The starting design is a 68-residue minibinder that lays its second and third helices against a GIY-YIG domain-containing protein from Spirosomataceae.

Target sequence: MSMKHYVYILYSSSILKYYIGESAFPVERLIEHNEGRRQKAFTKQTSDWQTFLLIECDNRAKALKIEKKIKSMKSTKYIQNLKKYPEMVDKLQLL

Starting binder sequence: MSPEMRRILSKLTPKQRELALNVLHVAAGGDVPAPLEEMERRGQKSFGEFKAALKRFGDREERRRAAQ

Predicted complex (target, then binder):
Amino acid sequence: MSMKHYVYILYSSSILKYYIGESAFPVERLIEHNEGRRQKAFTKQTSDWQTFLLIECDNRAKALKIEKKIKSMKSTKYIQNLKKYPEMVDKLQLL
Amino acid sequence: MSPEMRRILSKLTPKQRELALNVLHVAAGGDVPAPLEEMERRGQKSFGEFKAALKRFGDREERRRAAQ
């Protein structure tokens, strides 16, 4: 059984920003972001990151494609809609 | 809360536990915060994988702190 990968979208209420990434280990990754362990990462700006959305992917290649697509949209409305409309996430899984 | 999960969480700081529960809650599709036992029941399909990963992370954090 191959290891699952996740696209995660984080939100910080202190700076009102979203952050998109991928990981096989989203719990560890969230902790690292909040503890400033990710050198040169955008997320070092603050320590109140929480998971907004988690997208389970069958493998890393799929997670990378979905991450890239979400980032390319450059739209907070799109991100909010991904949570509101599960069928949008289903469509991303077809990439 | 299972004895195994209690042991895993004991290796994390209070803030790290809060963050771990945040991810687990979202992964389980929950709308409302719930006790860990309830979240474990709700997230049955993927919960085992998250628990295993959290155990590995907790073990590493314990070693890291011991080496300080």
């Amino acid at each position: 059984m191959s290891m699952k990968h996740y696209v995660y979208i984080l939100y910080s209420s202190s700076i009102l920003k979203y952050y998109i990434g991928e990981s096989a280990f989203p719990v560890e990754r969230l902790i690292e972001h909040n503890e400033g362990r990710r050198q040169k990462a955008f997320t070092k700006q603050t320590s109140d990151w929480q998971t907004f959305l988690l997208i389970e992917c069958d493998n890393r290649a799929k997670a990378l494609k979905i991450e890239k697509k979400i980032k390319s949209m450059k739209s907070t409305k799109y991100i909010q809609n991904l949570k509101k409309y599960p069928e949008m996430v289903d469509k991303l899984q077809l990439l | 809360m299972s004895p195994e999960m209690r042991r895993i969480l004991s290796k994390l700081t209070p803030k790290q536990r809060e963050l771990a529960l945040n991810v687990l809650h979202v992964a389980a599709g929950g709308d409302v915060p719930a006790p860990l036992e309830e979240m474990e029941r709700r997230g049955q399909k993927s919960f085992g994988e998250f628990k295993a990963a959290l155990k590995r992370f907790g073990d590493r954090e314990e070693r890291r702190r011991a080496a300080q």

The binder's Leu19, Val23, Phe50 and Phe57 cover a hydrophobic patch formed by the target's Pro26, Val27, Leu30 and Ile31. Nearby, the binder's Asn22 and Val26 meet the target strand bearing Thr51, while hydrogen bonds and salt bridges line the rim. Nothing here has been measured: all structures and outcomes are computed.

Every mutation is made in the binder, on the current lead, which is the best design so far and initially the starting one.

## Mutant 1: position 61

Methionine goes in place of Glu61, which forms a salt bridge with the target's Arg37 despite lying near its like-charged Glu35. The binder is now predicted to bind far less readily. Met61 finds no lasting contact, and although the binder's Asp31 pairs with the target's Lys83, this apparently cannot repay the lost bridge.

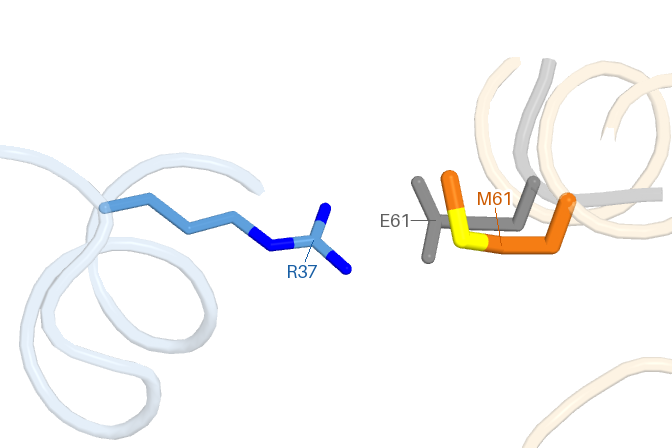
Methionine in place of Glu61 near the target's Arg37, with the old side chain gray, the new one orange and target residues blue. The close-ups each come from a single predicted structure, whose polar contacts are dashed; the text counts only contacts that most of the models share.

## Mutant 2: positions 16 and 53

Leucine replaces Gln16, which touches the target's Ile31 and hydrogen-bonds to its Glu35, and serine replaces Ala53, which rests on the target's Phe25. The result is likely a far poorer binder than the current lead. No reliable pose emerges. Leucine cannot keep the hydrogen bond, but either mutation could be responsible.

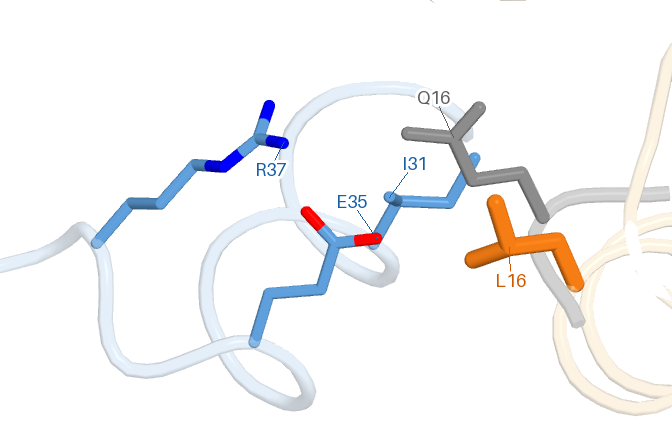
Leucine in place of Gln16, with the target's Ile31, Glu35 and Arg37.

## Mutant 3: positions 53 and 61

Glutamine replaces Ala53, beside the target's Phe25, and alanine replaces Glu61, the partner of its Arg37. The predicted consequence is weakened binding. Gln53 keeps the ring contact and hydrogen-bonds to the backbone of the target's Ala24, but Ala61 holds nothing. The missing salt bridge plausibly outweighs the gain.

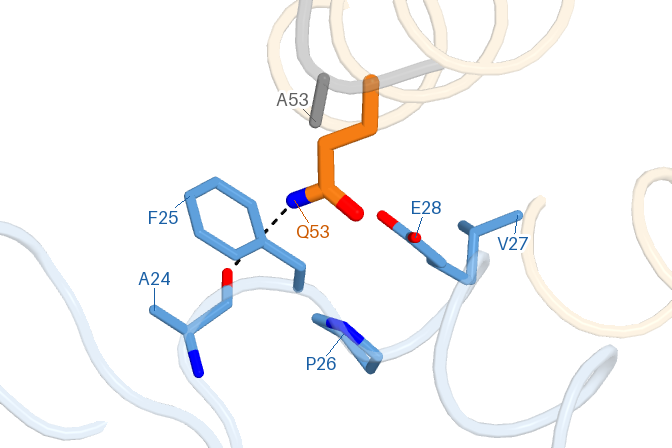
Glutamine in place of Ala53, with the target's Ala24 through Glu28.

## Mutant 4: positions 57 and 61

Isoleucine replaces Phe57, which lies against the target's Glu28 and Ile31, and leucine replaces the salt-bridging Glu61. Grafting these onto the current lead greatly loosens its modelled grip. Ile57 touches the target's Val27 and Glu28 but misses its Ile31, and Leu61 has no steady partner. Both losses may contribute.

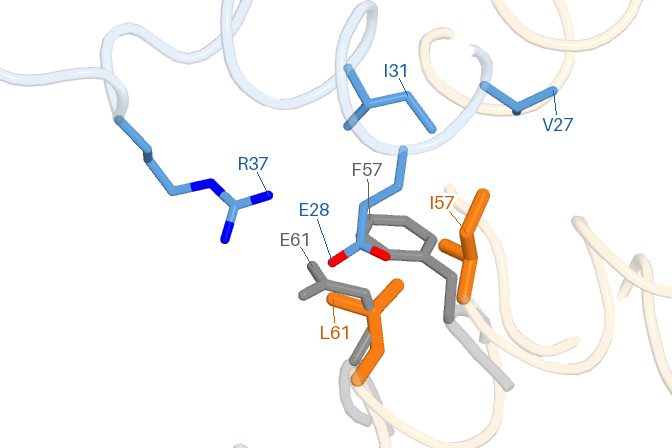
Isoleucine in place of Phe57 and leucine in place of Glu61, with the target's Val27, Glu28, Ile31 and Arg37.

## Mutant 5: positions 22 and 57

Aspartate replaces Asn22, which hydrogen-bonds to the target's Thr51 and its backbone, and tyrosine replaces Phe57, over the target's Glu28 and Ile31. This mutant is expected to bind much less readily, and its placement is uncertain. Aspartate lacks the amide's hydrogen-bond donor and tyrosine adds a hydroxyl, and either could disturb the fit.

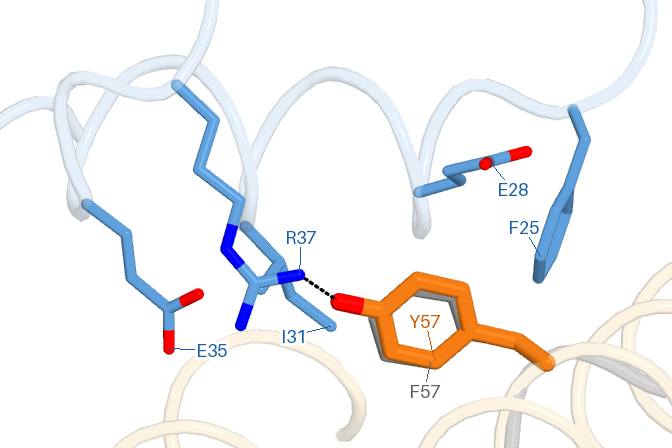
Tyrosine in place of Phe57, with the target's Phe25, Glu28, Ile31, Glu35 and Arg37.

## Mutant 6: positions 20 and 50

Proline replaces Ala20, which grazes the target's Val27, and tyrosine replaces Phe50, which nestles against its Tyr6, Pro26 and Val27. The pair likely makes a far poorer binder, with no dependable pose. Proline may disrupt the second helix, so the tyrosine cannot be judged separately.

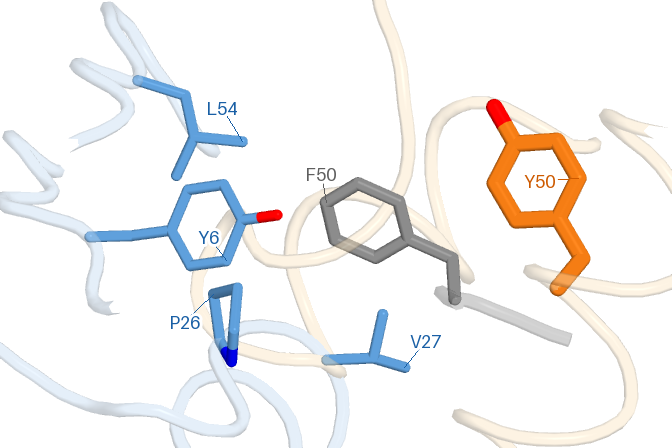
Tyrosine in place of Phe50, overlaid on the earlier design's pose, with the target's Tyr6, Pro26, Val27 and Leu54.

## Mutant 7: positions 15 and 53

Arginine replaces Lys15, which only brushes the target's Ser47, and glutamate replaces Ala53, against its Phe25. The computed consequence is strengthened binding, and this mutant becomes the current lead.

Arg15 hydrogen-bonds to the backbone of the target's Ser47. Glu53 lies against the target's Phe25 and Val27 and hydrogen-bonds to the backbone of its Val27 and Glu28. Backbone NH groups at the start of a helix suit a carboxylate, which may offset repulsion from that Glu28, though the two mutations' shares are unknown.

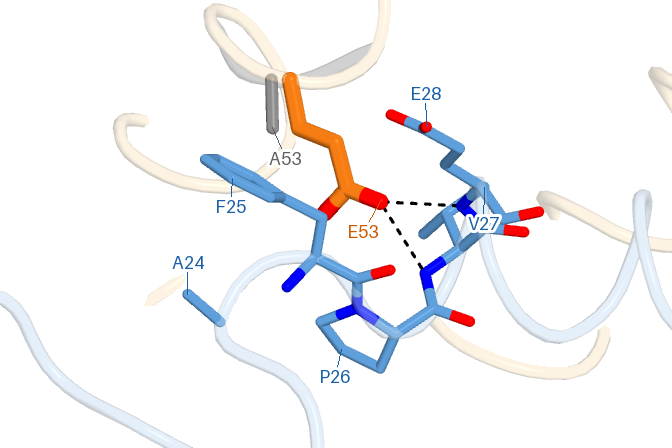
Glutamate in place of Ala53, with the target's Ala24 through Glu28.

## Mutant 8: positions 18 and 44

Arginine replaces Glu18 and glutamate replaces Gln44, neither of which steadily touches the target. Adding them improves the predicted grip, and both are carried forward in the current lead.

The new side chains also stay clear of the target. Elsewhere, the binder's Arg15 gains packing and a backbone hydrogen bond with the target's Asn34, its Glu53 no longer crowds the target's Glu28, and its Glu49 loses a hydrogen bond to the target's Tyr6. The benefit appears indirect.

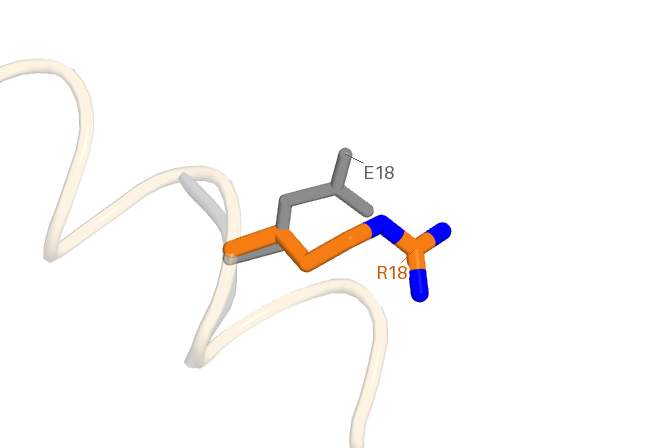
Arginine in place of Glu18, with no target residue near enough to draw.

## Mutant 9: positions 23 and 50

Proline replaces Val23, seated on the target's Pro26, Val27 and Leu30, and tyrosine replaces Phe50 on the same patch. The binder is now predicted to bind far less readily and has no convincing pose. Helix distortion is a likely cause, and again a proline obscures the tyrosine's effect.

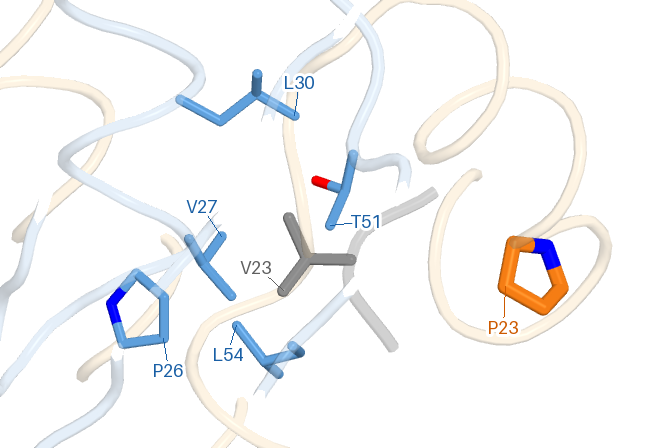
Proline in place of Val23, overlaid on the earlier design's pose, with the target's Pro26, Val27, Leu30, Thr51 and Leu54.

## Mutant 10: positions 53 and 56

Tyrosine replaces the backbone-binding Glu53, and asparagine replaces Arg56, which leans on the target's Phe25 and forms a salt bridge with its Glu28. This is likely a much poorer binder than the current lead. The pose is unresolved, so crowding by the tyrosine ring is only a guess.

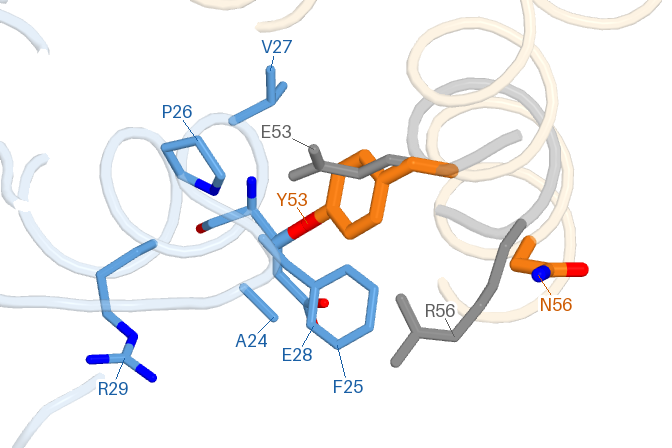
Tyrosine in place of Glu53 and asparagine in place of Arg56, with the target's Ala24 through Arg29.

## Mutant 11: positions 26 and 61

Methionine replaces Val26, which contacts the target's Thr51 and Leu53, and lysine replaces Glu61, opposite its Arg37. The predicted consequence is greatly weakened binding. Met26 retains only the target's Thr51, and Lys61 makes no steady contact. Reversing the charge beside an arginine probably hurts, and poorer packing may add to the cost.

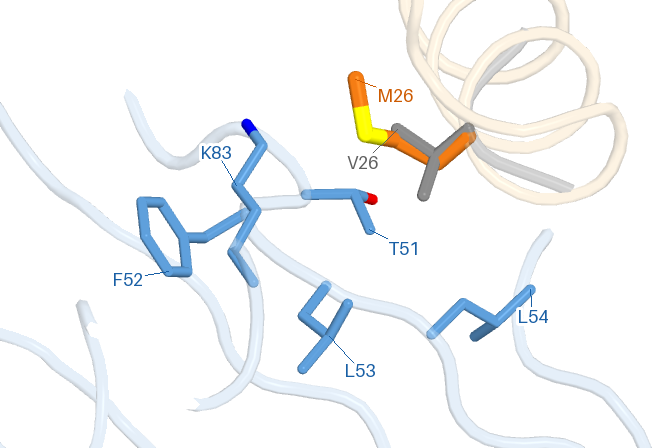
Methionine in place of Val26, with the target's Thr51 through Leu54 and Lys83.

## Mutant 12: positions 45 and 53

Histidine replaces Lys45, which has no regular target partner, and alanine returns in place of Glu53, which holds the backbone of the target's Val27 and Glu28. Together they sharply loosen the modelled grip. His45 stays unengaged, Ala53 touches only the target's Phe25, and the binder's Arg56 leaves that ring. The lost hydrogen bonds may matter, although this mutant does not isolate them.

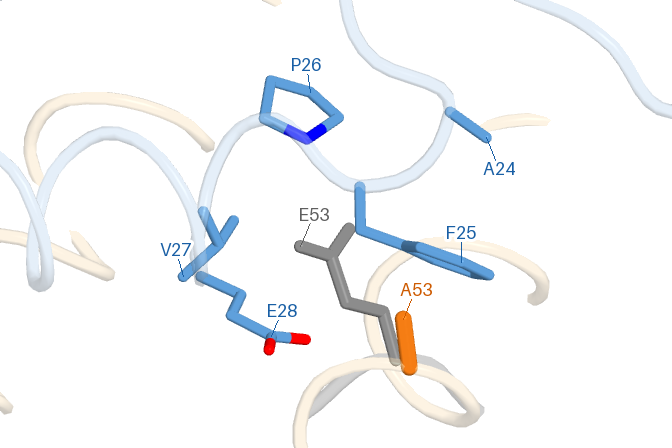
Alanine in place of Glu53, with the target's Ala24 through Glu28.

## Mutant 13: positions 19 and 53

Alanine replaces Leu19, which spans the target's Leu30, Ile31 and Asn34, and isoleucine replaces the hydrogen-bonding Glu53. The binder is expected to bind far less readily. Ala19 falls short of the target's Asn34, Ile53 keeps only its Phe25, and the binder's Arg15 loses its hold. Shrinking the leucine may unsettle this whole edge.

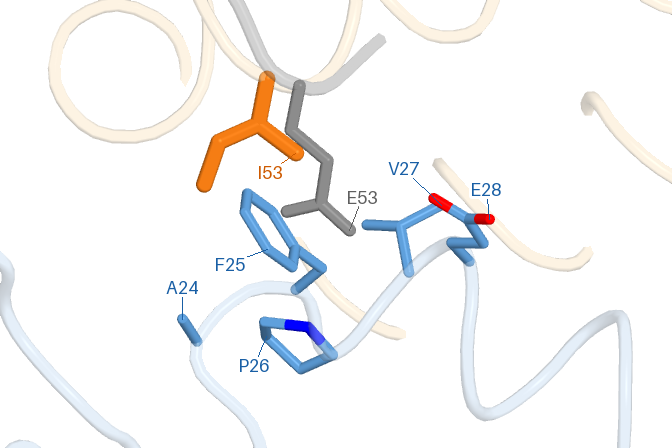
Isoleucine in place of Glu53, with the target's Ala24 through Glu28.

## Mutant 14: positions 49 and 56

Tryptophan replaces Glu49, which touches the target's Lys4, and alanine replaces Arg56, the partner of its Phe25 and Glu28. The mutant is likely on par with the current lead and is not adopted. Ala56 loses contact. Trp49 covers the target's Tyr6, Pro26 and Leu54, but the binder's Phe50 gives up the first two, suggesting that one ring largely substitutes for another.

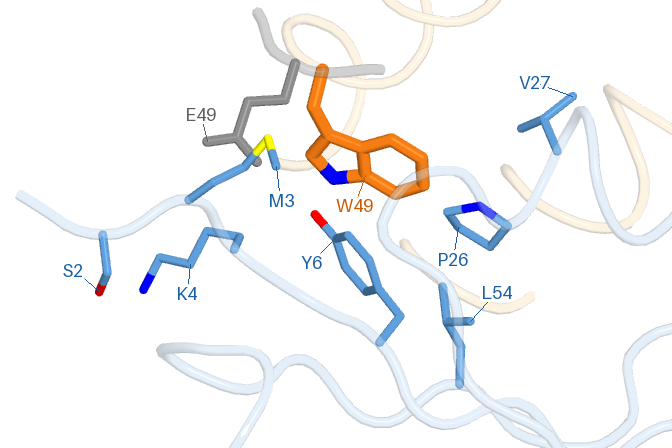
Tryptophan in place of Glu49, with the target's Ser2 through Lys4, Tyr6, Pro26, Val27 and Leu54.

## Mutant 15: positions 53 and 56

Isoleucine replaces Glu53 and leucine replaces Arg56, both of which engage the target's Phe25 and Glu28. Predicted binding is roughly preserved, and the current lead stands.

Ile53 touches only the target's Phe25, and Leu56 has no lasting contact. New contacts elsewhere, including the binder's Asp31 with the target's Lys83, may compensate. Glu53 is thus replaceable in this setting, which points toward Ala19 as a liability in mutant 13.

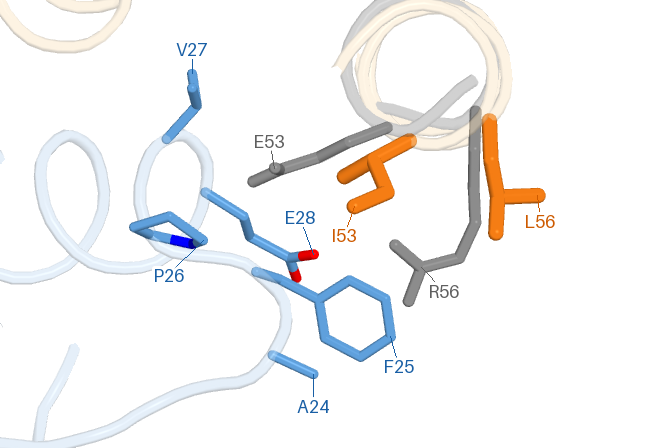
Isoleucine in place of Glu53 and leucine in place of Arg56, with the target's Ala24 through Glu28.

## Mutant 16: position 32

Leucine goes in place of Val32, a loop residue without steady target contact. Grafting it onto the current lead improves the predicted grip, and it is kept.

Leu32 only skims the target's Gln50, Thr51 and Lys83. The binder's Asp31 bridges to that lysine, and its Glu49 regains the hydrogen bond to the target's Tyr6, though near its like-charged Glu56. Leucine may help settle the loop, but the bridge also appears in poorer mutants and cannot alone explain the gain.

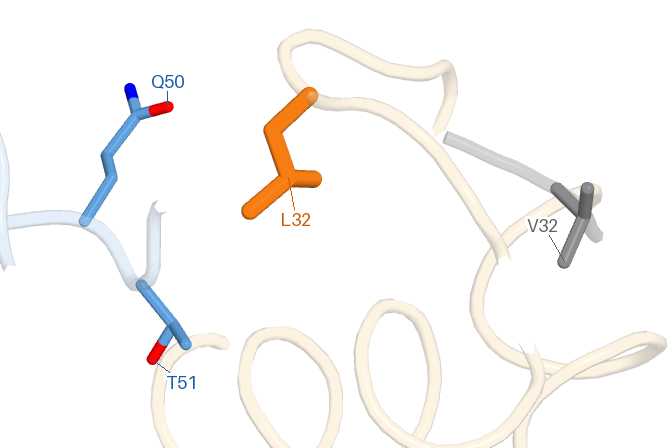
Leucine in place of Val32, with the old binder overlaid on the new pose, beside the target's Gln50 and Thr51.

## What the target asks of a binder

Mutant 16 is the best design overall, carrying Arg15, Arg18, Leu32, Glu44 and Glu53. It is predicted to bind far better than the starting design, with a confidently modelled interface.

Final binder sequence: MSPEMRRILSKLTPRQRRLALNVLHVAAGGDLPAPLEEMERRGEKSFGEFKAELKRFGDREERRRAAQ

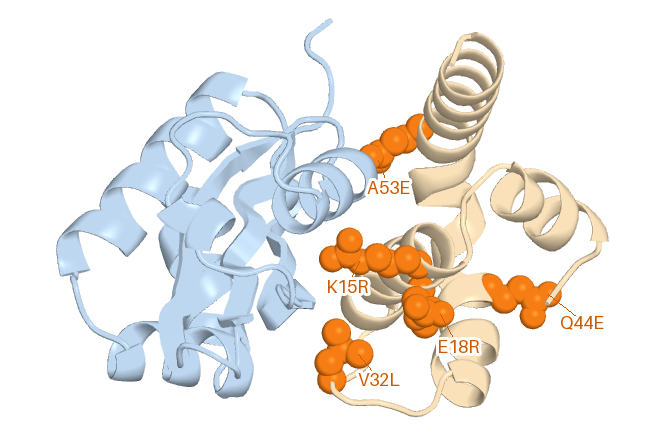
The final complex, with the target pale blue, the binder pale orange and side chains that differ from the start as orange spheres.

The predictions favor a hydrophobic center, with the binder's Leu19, Val23, Phe50 and Phe57 over the target's Pro26, Val27, Leu30 and Ile31. They also favor valine at binder position 26 against the target's strand, and leucine at loop position 32.

Around that center, they favor matched polar groups: binder amides at 16 and 22 for the target's Glu35 and Thr51, arginine at 15 for the backbone of its Asn34 and Ser47, and glutamate at 61 for its Arg37. Glutamate at binder position 53 suits the start of the target's helix, although isoleucine is tolerated when paired with Leu56.

The predictions disfavor removing the binder's charge at 61, shrinking its Leu19 and putting proline in its second helix. Of these, only the change at 61 is tested alone, so the other warnings remain inferences from paired mutations.